Scientist: A leucine juts from a helix of ribonuclease VapC, a protein from the Terrabacteria group, right where our nanobody is modelled to sit.

The target sequence is: MADLLVDTDVFVDHLRGHRSLTVGSDRLFYSTITRAELFAGRATQEDAVRLLLSPFAEVGVDRAIAERAGRLRRELAILLPDALIAATALERQLTLVTRNVGDFAPIPDLAVRQPD

The starting nanobody is: QVQLVESGGGLVQAGGSLRLSCAASGRTSSINFMGWFRQAPGKEREFVAAIMLRFRILYYADSVKGRFTISRDNAKNTVYLQMNSLKPEDTAVYYCAAMDKATPFIRSPDVYDYWGQGTQVTVSS

Predicted complex (target, then binder):
Amino acid sequence: MADLLVDTDVFVDHLRGHRSLTVGSDRLFYSTITRAELFAGRATQEDAVRLLLSPFAEVGVDRAIAERAGRLRRELAILLPDALIAATALERQLTLVTRNVGDFAPIPDLAVRQPD
Amino acid sequence: QVQLVESGGGLVQAGGSLRLSCAASGRTSSINFMGWFRQAPGKEREFVAAIMLRFRILYYADSVKGRFTISRDNAKNTVYLQMNSLKPEDTAVYYCAAMDKATPFIRSPDVYDYWGQGTQVTVSS
Repeated sequence: MADLLVDTDVFVDHLRGHRSLTVGSDRLFYSTITRAELFAGRATQEDAVRLLLSPFAEVGVDRAIAERAGRLRRELAILLPDALIAATALERQLTLVTRNVGDFAPIPDLAVRQPD
Repeated sequence: QVQLVESGGGLVQAGGSLRLSCAASGRTSSINFMGWFRQAPGKEREFVAAIMLRFRILYYADSVKGRFTISRDNAKNTVYLQMNSLKPEDTAVYYCAAMDKATPFIRSPDVYDYWGQGTQVTVSS
């Protein structure tokens, strides 16, 4: 059993409809940054985003996550949303699941894998 | 309300396969999740698999992952459980369950509002 932080791009595929996501015994989390990014979509149906996220655990951005994200952005010049996602995973000891493994590759100690 | 009717249970030898069906009727448009639980004699009802219907998010207990597949009929309110590589330990009454809630506790029987009457699966060695 692993504790996983699911990145926004994984959820975008499911909002489009035809893709399945298999959830085993792993505990799945998402960041409030992901909620914000999904709500920002041009064709967003807010009720669909709320339903999609409802079975997963939400992690907010607290002071520790915000400060670590700022350091990551400064030291590695990554975009702030990615830095916040990475900092969430690091502070909560979660493995990040994303299709964009390369975007997170420079971040030390971050466990990253692709969705199944 | 919602009514659930299971079918497809029976007797099978170890290593064999069965396919369970669960047909939902009534006010099904509000159903967010459907799933399968099982209960062996003297044991508590345990989670097997579930599907979030709108987005096809699939959940499995570790004991059945890789052997069982949950799916749905796009045109009907019917959910299937394909059970392959059956073991004597899979012997149980299998119950279909459904709920109209949005909750992270989908593996708990307590959150499911609607239940079928159950179908017996017996796997002989």

Numbering is sequential along each chain, with no antibody scheme. What surrounds that leucine?

Colleague: It is target L51, near A48, L52 and P55, all covered by the binder's CDR2. The binder's backbone also pairs with a target strand at L21 to V23. Every structure and binding verdict here is computed, not measured.

Scientist: The first round is D113E, at a CDR3 residue with no lasting target contact. Tell me if it compromises binding.

Colleague: No, predicted binding is intact. The glutamate keeps the charge and also stays clear of the target. The start remains the baseline, our best design so far.

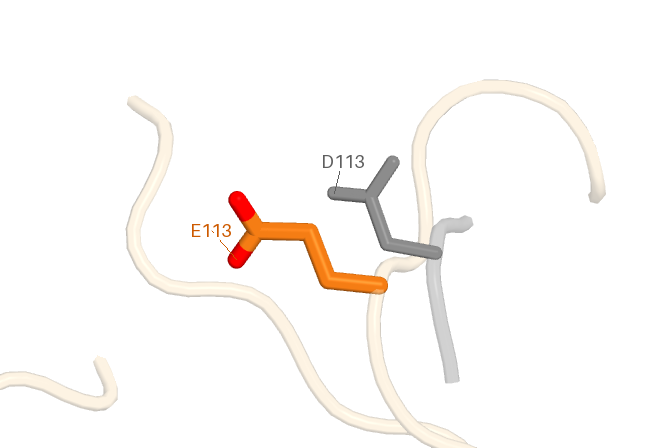
D113E, with no target residue near enough to draw; close-ups show old side chains in gray, new ones in orange and target residues in blue. Only one of the repeated predictions is pictured each time, with dashes for its possible hydrogen bonds; a bond that most other predictions lack is treated as absent in the text.

Scientist: Binder F55 nestles among target L15, A48, L51 and L52. Would F55V be a stronger or a weaker candidate?

Colleague: Weaker, the prediction suggests, so F55 stays. The variant has no reliable placement. Valine is probably too small to fill that hydrophobic hollow.

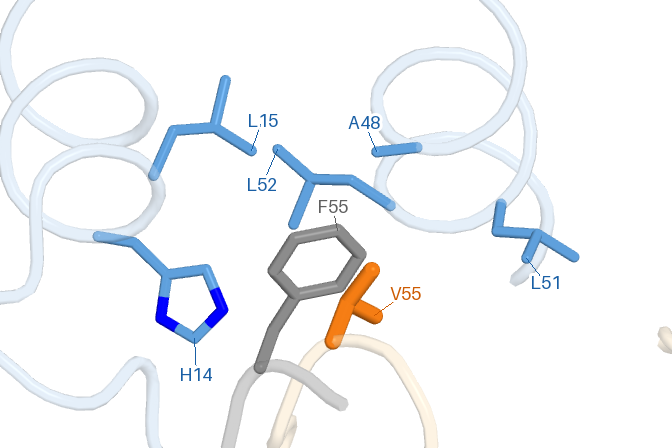
F55V beside target H14, L15, A48, L51 and L52.

Scientist: Now M52G, A102R, P104R and V111E. M52 rests against target L51 and P55, A102 grazes target L51 and S54, P104 meets target P55, and V111 has no regular partner. Which binds more tightly, variant or baseline?

Colleague: The baseline, as modelled. The variant's position is uncertain. Glycine may leave a hydrophobic gap, but any of these mutations could contribute.

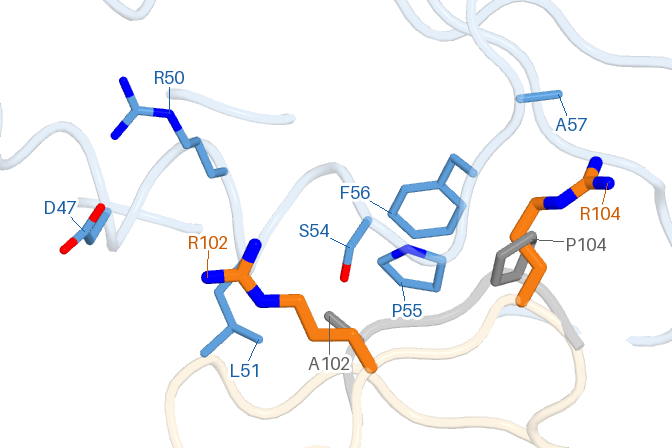
P104R and A102R near target L51, S54, P55 and F56.

Scientist: Take only M52G and P104R, both at residues touching target P55. Do they compromise binding?

Colleague: Yes, predicted binding suffers, again without a dependable pose, and we drop them. This pair is enough to do harm, though we can't separate its members.

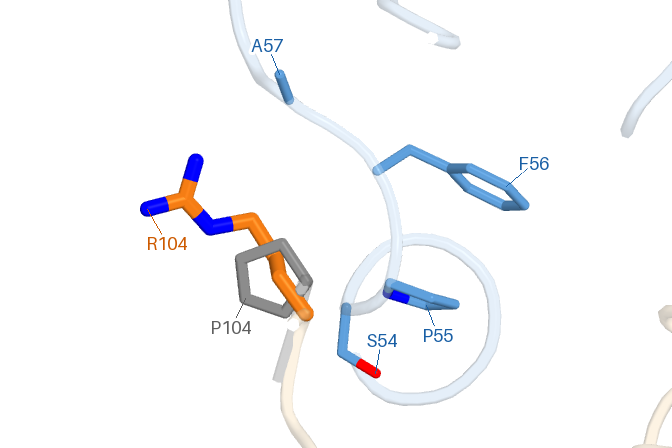
P104R near target S54, P55, F56 and A57.

Scientist: Binder R56 leans on target S20 and forms a backbone hydrogen bond with target L21. Is R56N stronger or weaker?

Colleague: Neither; it seems equivalent in the model, so the baseline stands. Asparagine keeps the backbone bond and hydrogen-bonds to target S20, which may make the long arginine dispensable.

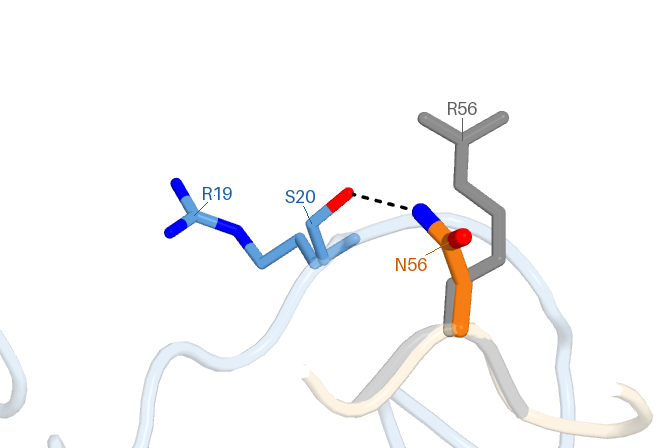
R56N beside target R19 and S20.

Scientist: Binder R107 hydrogen-bonds to the backbone of target V23 and G24. Compare R107L with the baseline: which binds more tightly?

Colleague: R107L, by prediction, and it becomes the baseline. Leucine has no persistent target contact, so the contacts don't explain the gain. Perhaps those bonds were worth less than the cost of holding a flexible, charged side chain in place.

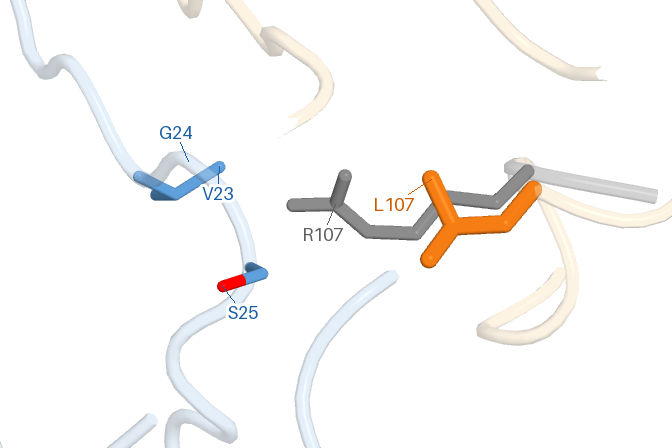
R107L near target V23, G24 and S25.

Scientist: Next come F55I, R56T, L58V and T103N. F55 fills its hollow, R56 now only brushes target S20 and L21, L58 pairs with the target strand, and T103 skims target S54 and P55. Is binding compromised?

Colleague: Yes, severely in the prediction, with no trustworthy pose, so none is kept. Losing the ring at binder position 55 is a suspect, given F55V, but this round can't isolate it.

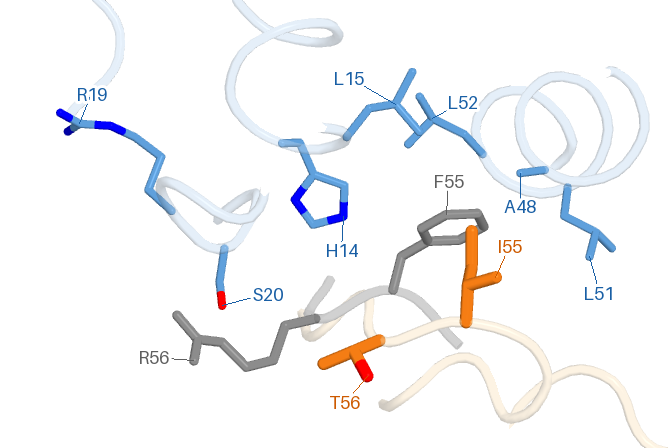
F55I and R56T near target L15, S20, A48, L51 and L52.

Scientist: What about M52F with P104R? The methionine touches target L51, L52 and P55, and the proline touches target P55. Stronger or weaker?

Colleague: Neither; they are predicted to match the baseline, which stays. F52 keeps methionine's partners, R104 also reaches target F56 and A57, and binder F55 gains a backbone hydrogen bond to target H14. Binder N32 and R54 lose touch with target L51, perhaps offsetting that. Since arginine is tolerated here, glycine looks the likelier cause of the earlier pair's loss.

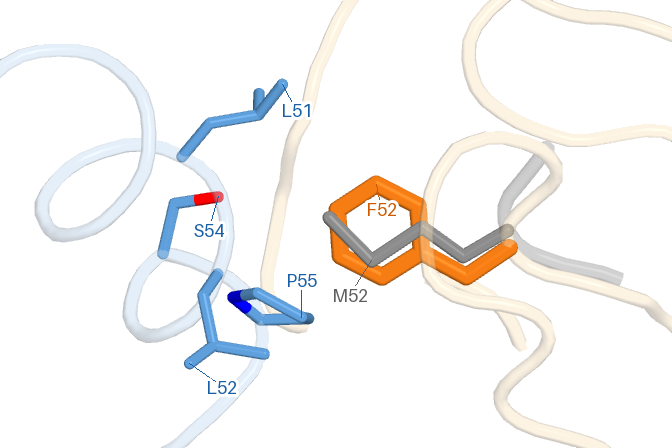
M52F beside target L51, L52, S54 and P55.

Scientist: Combine N32I, M52F, A102Q and D110E. N32 and M52 both meet target L51, A102 grazes it, and D110 has no stable contact. Which binds more tightly, this or the baseline?

Colleague: The variant, as computed, and all four carry forward. I32 and F52 lie against target L51, and Q102 now presses on target L51 and S54, while E110 stays clear. Binder F55 gains its bond to target H14 and D62 settles against target S25, though R54 leaves target L51. Fuller burial of that leucine could explain the gain, but no mutation earns the credit alone.

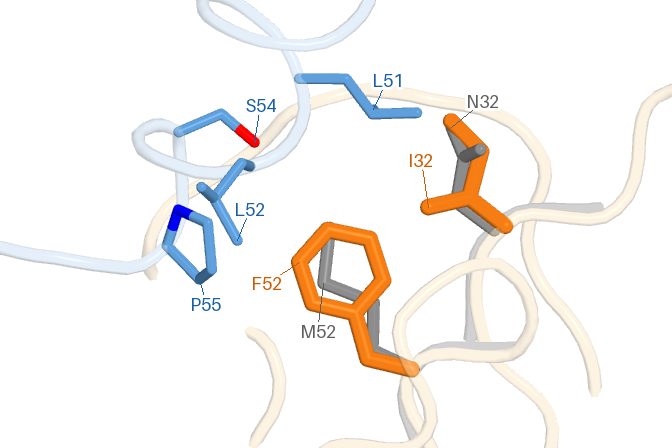
M52F and N32I around target L51, L52, S54 and P55.

Scientist: Binder T103 only skims target S54 and P55. Tell me if T103S compromises binding.

Colleague: Yes, predicted binding falls, so threonine stays. Serine makes the same light contacts, which leaves the loss unexplained. Threonine's branched side chain might help shape the loop.

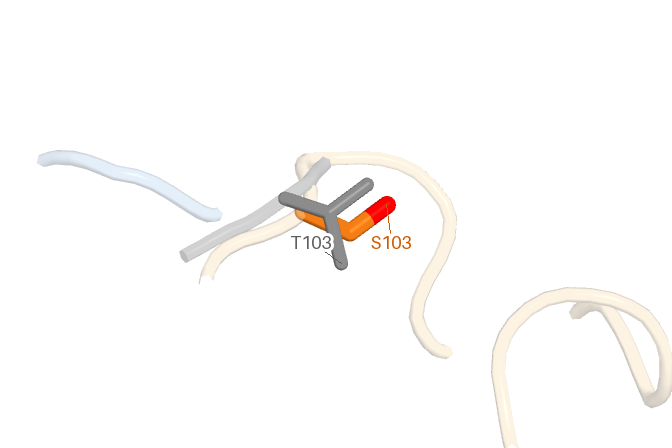
T103S, with no target residue near enough to draw.

Scientist: Then I32Y and T103Y, replacing the isoleucine against target L51 and that same threonine. Stronger or weaker?

Colleague: Much weaker, the model suggests, and both are discarded. No convincing complex emerges. Either tyrosine might crowd the helix or disturb its own loop.

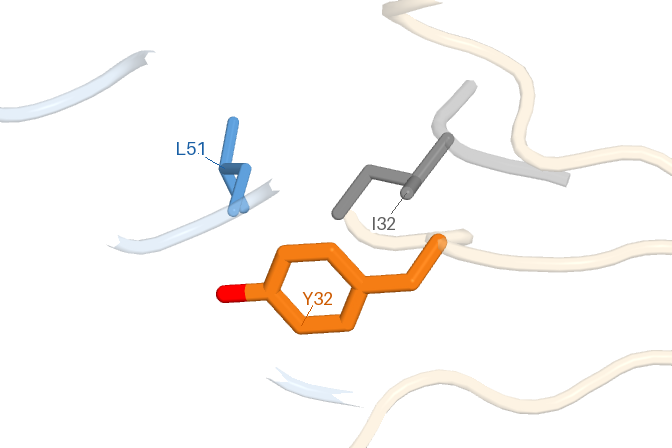
I32Y beside target L51.

Scientist: Now P104R with I106V. The proline rests on target P55, and the isoleucine just reaches it. How does the pair compare with the baseline?

Colleague: It is predicted to bind more tightly and becomes the baseline. R104 extends across target P55, F56 and A57, while V106 still only brushes target P55. Arginine's reach may help, but it brought no net gain earlier, so valine or the changed surroundings could matter too.

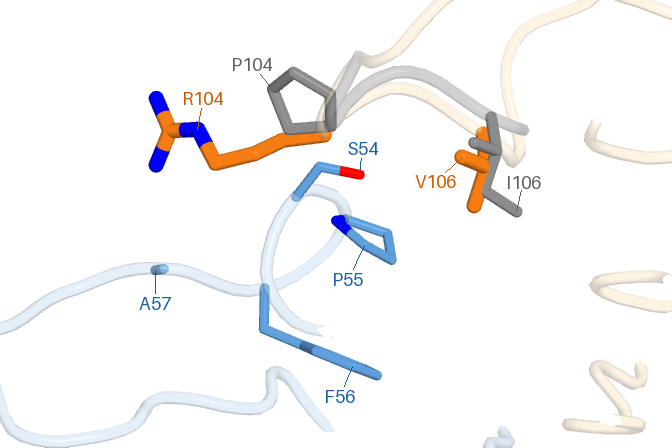
P104R and I106V near target S54, P55, F56 and A57.

Scientist: Binder R56 now grazes target H14, and V111 has no settled contact. Do R56N and V111E compromise binding?

Colleague: They don't; they strengthen it in the prediction, and both are kept. N56 also grazes target H14 and E111 finds no partner, so contacts offer no explanation. The pair lowers the binder's net charge, which might matter. R56N alone was neutral, but on an earlier baseline.

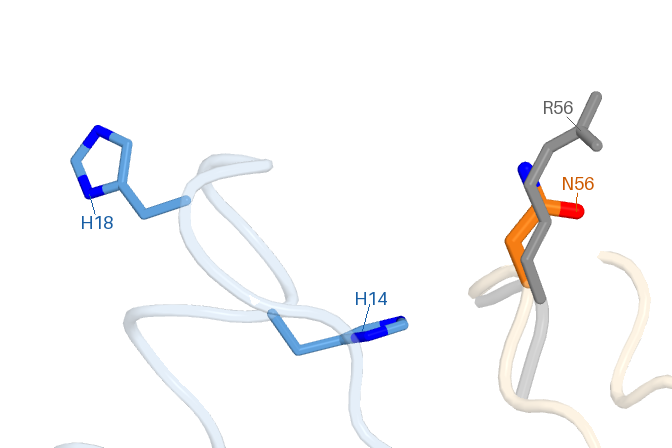
R56N near target H14 and H18.

Scientist: Consider L58V and Q102L. L58 forms a backbone bond with target V23, and Q102 lies against target L51 and S54. Stronger or weaker?

Colleague: Far weaker, as modelled, so the baseline holds. V58 keeps the bond and adds contact with target T22, and binder I57 reaches target F56. But L102 loses target S54, binder I32 slips off target L51, and binder R54 loses its hydrogen bond to target Q45. The hold on the helix seems to loosen, though either mutation could be responsible.

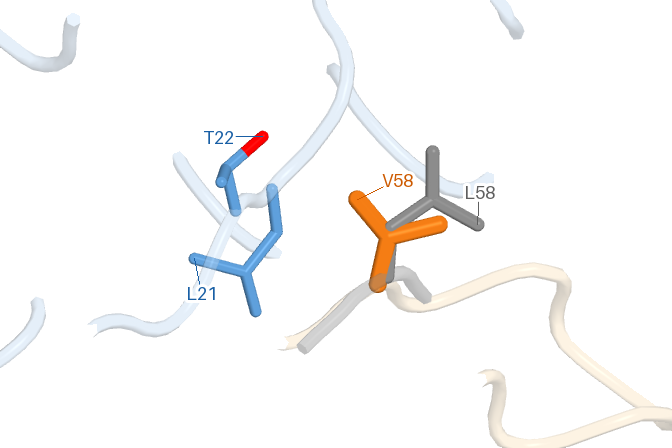
L58V beside target L21 and T22.

Scientist: Next are F52L, R54Y, I57V and V106F. F52 covers target L51, L52 and P55, and R54 bonds to target Q45 and touches target A48. I57 meets target H14 and L21, and V106 brushes target P55. Which binds more tightly, variant or baseline?

Colleague: The baseline, by a wide predicted margin. The variant can't be placed with confidence. Shrinking hydrophobic side chains, replacing a hydrogen-bonding arginine or adding bulk to CDR3 could each hurt.

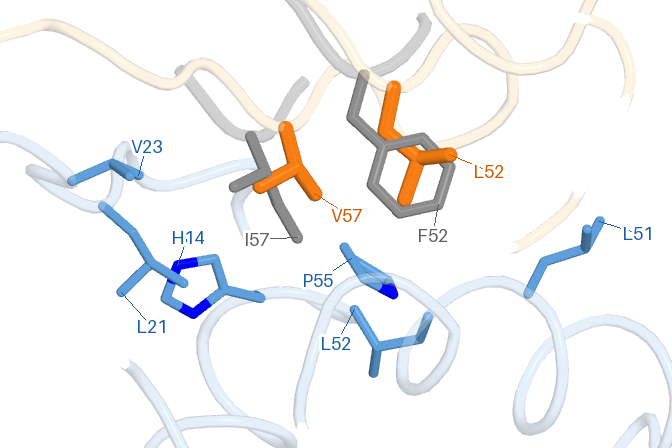
I57V and F52L near target H14, L21, V23, L51, L52 and P55.

Scientist: And I57Y, Y59W, T103D and V106G? I57 meets target H14 and L21, Y59 rests on target V23, and T103 and V106 skim target P55. Is binding compromised?

Colleague: Yes, heavily in the prediction, with no credible pose, so these are dropped. Larger rings may not fit beside the strand, and the other mutations may unsettle CDR3. We can't tell which dominates.

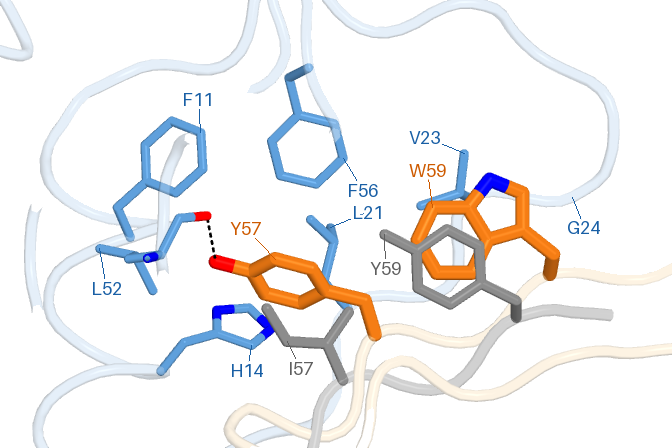
I57Y and Y59W near target H14, L21, V23, L52 and F56.

Scientist: Which design is best overall?

Colleague: The one carrying N32I, M52F, R56N, A102Q, P104R, I106V, R107L, D110E and V111E. It is predicted to bind far better than the start, with a confidently modelled interface.

Its sequence is: QVQLVESGGGLVQAGGSLRLSCAASGRTSSIIFMGWFRQAPGKEREFVAAIFLRFNILYYADSVKGRFTISRDNAKNTVYLQMNSLKPEDTAVYYCAAMDKQTRFVLSPEEYDYWGQGTQVTVSS

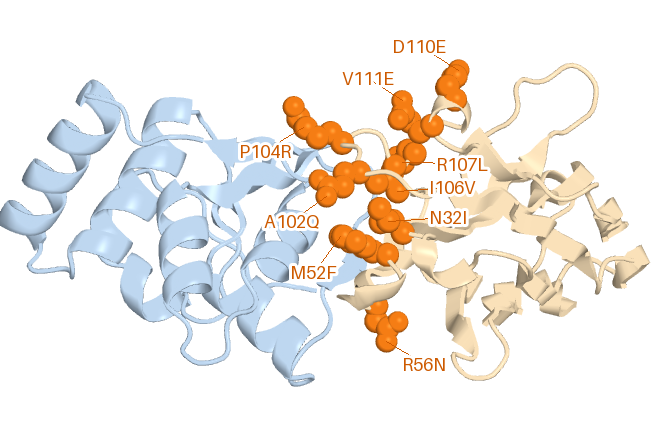
The final complex, with the target pale blue, the binder pale orange and side chains that differ from the start as orange spheres.

Scientist: So what does this target want from a binder?

Colleague: The predictions favor hydrophobic cover over the helix. Binder F55 fills the hollow of target L15, A48, L51 and L52, with I32 and F52 around target L51, and F33 against target P55. Long polar side chains suit the rim: binder R54 at target Q45, Q102 at target S54, and R104 across target P55 and A57. Along the strand, binder L58 and Y60 pair with the backbone of target V23, I57 and Y59 add hydrophobic contact, and D62 bonds to target S25.

They also favor leucine over arginine at binder position 107 and threonine over serine at 103, for reasons the contacts don't reveal. Avoid shrinking binder F55, and probably position 52. Be wary of L58V and of larger rings at binder positions 32, 57 and 59, although those were predicted to lose only alongside other mutations.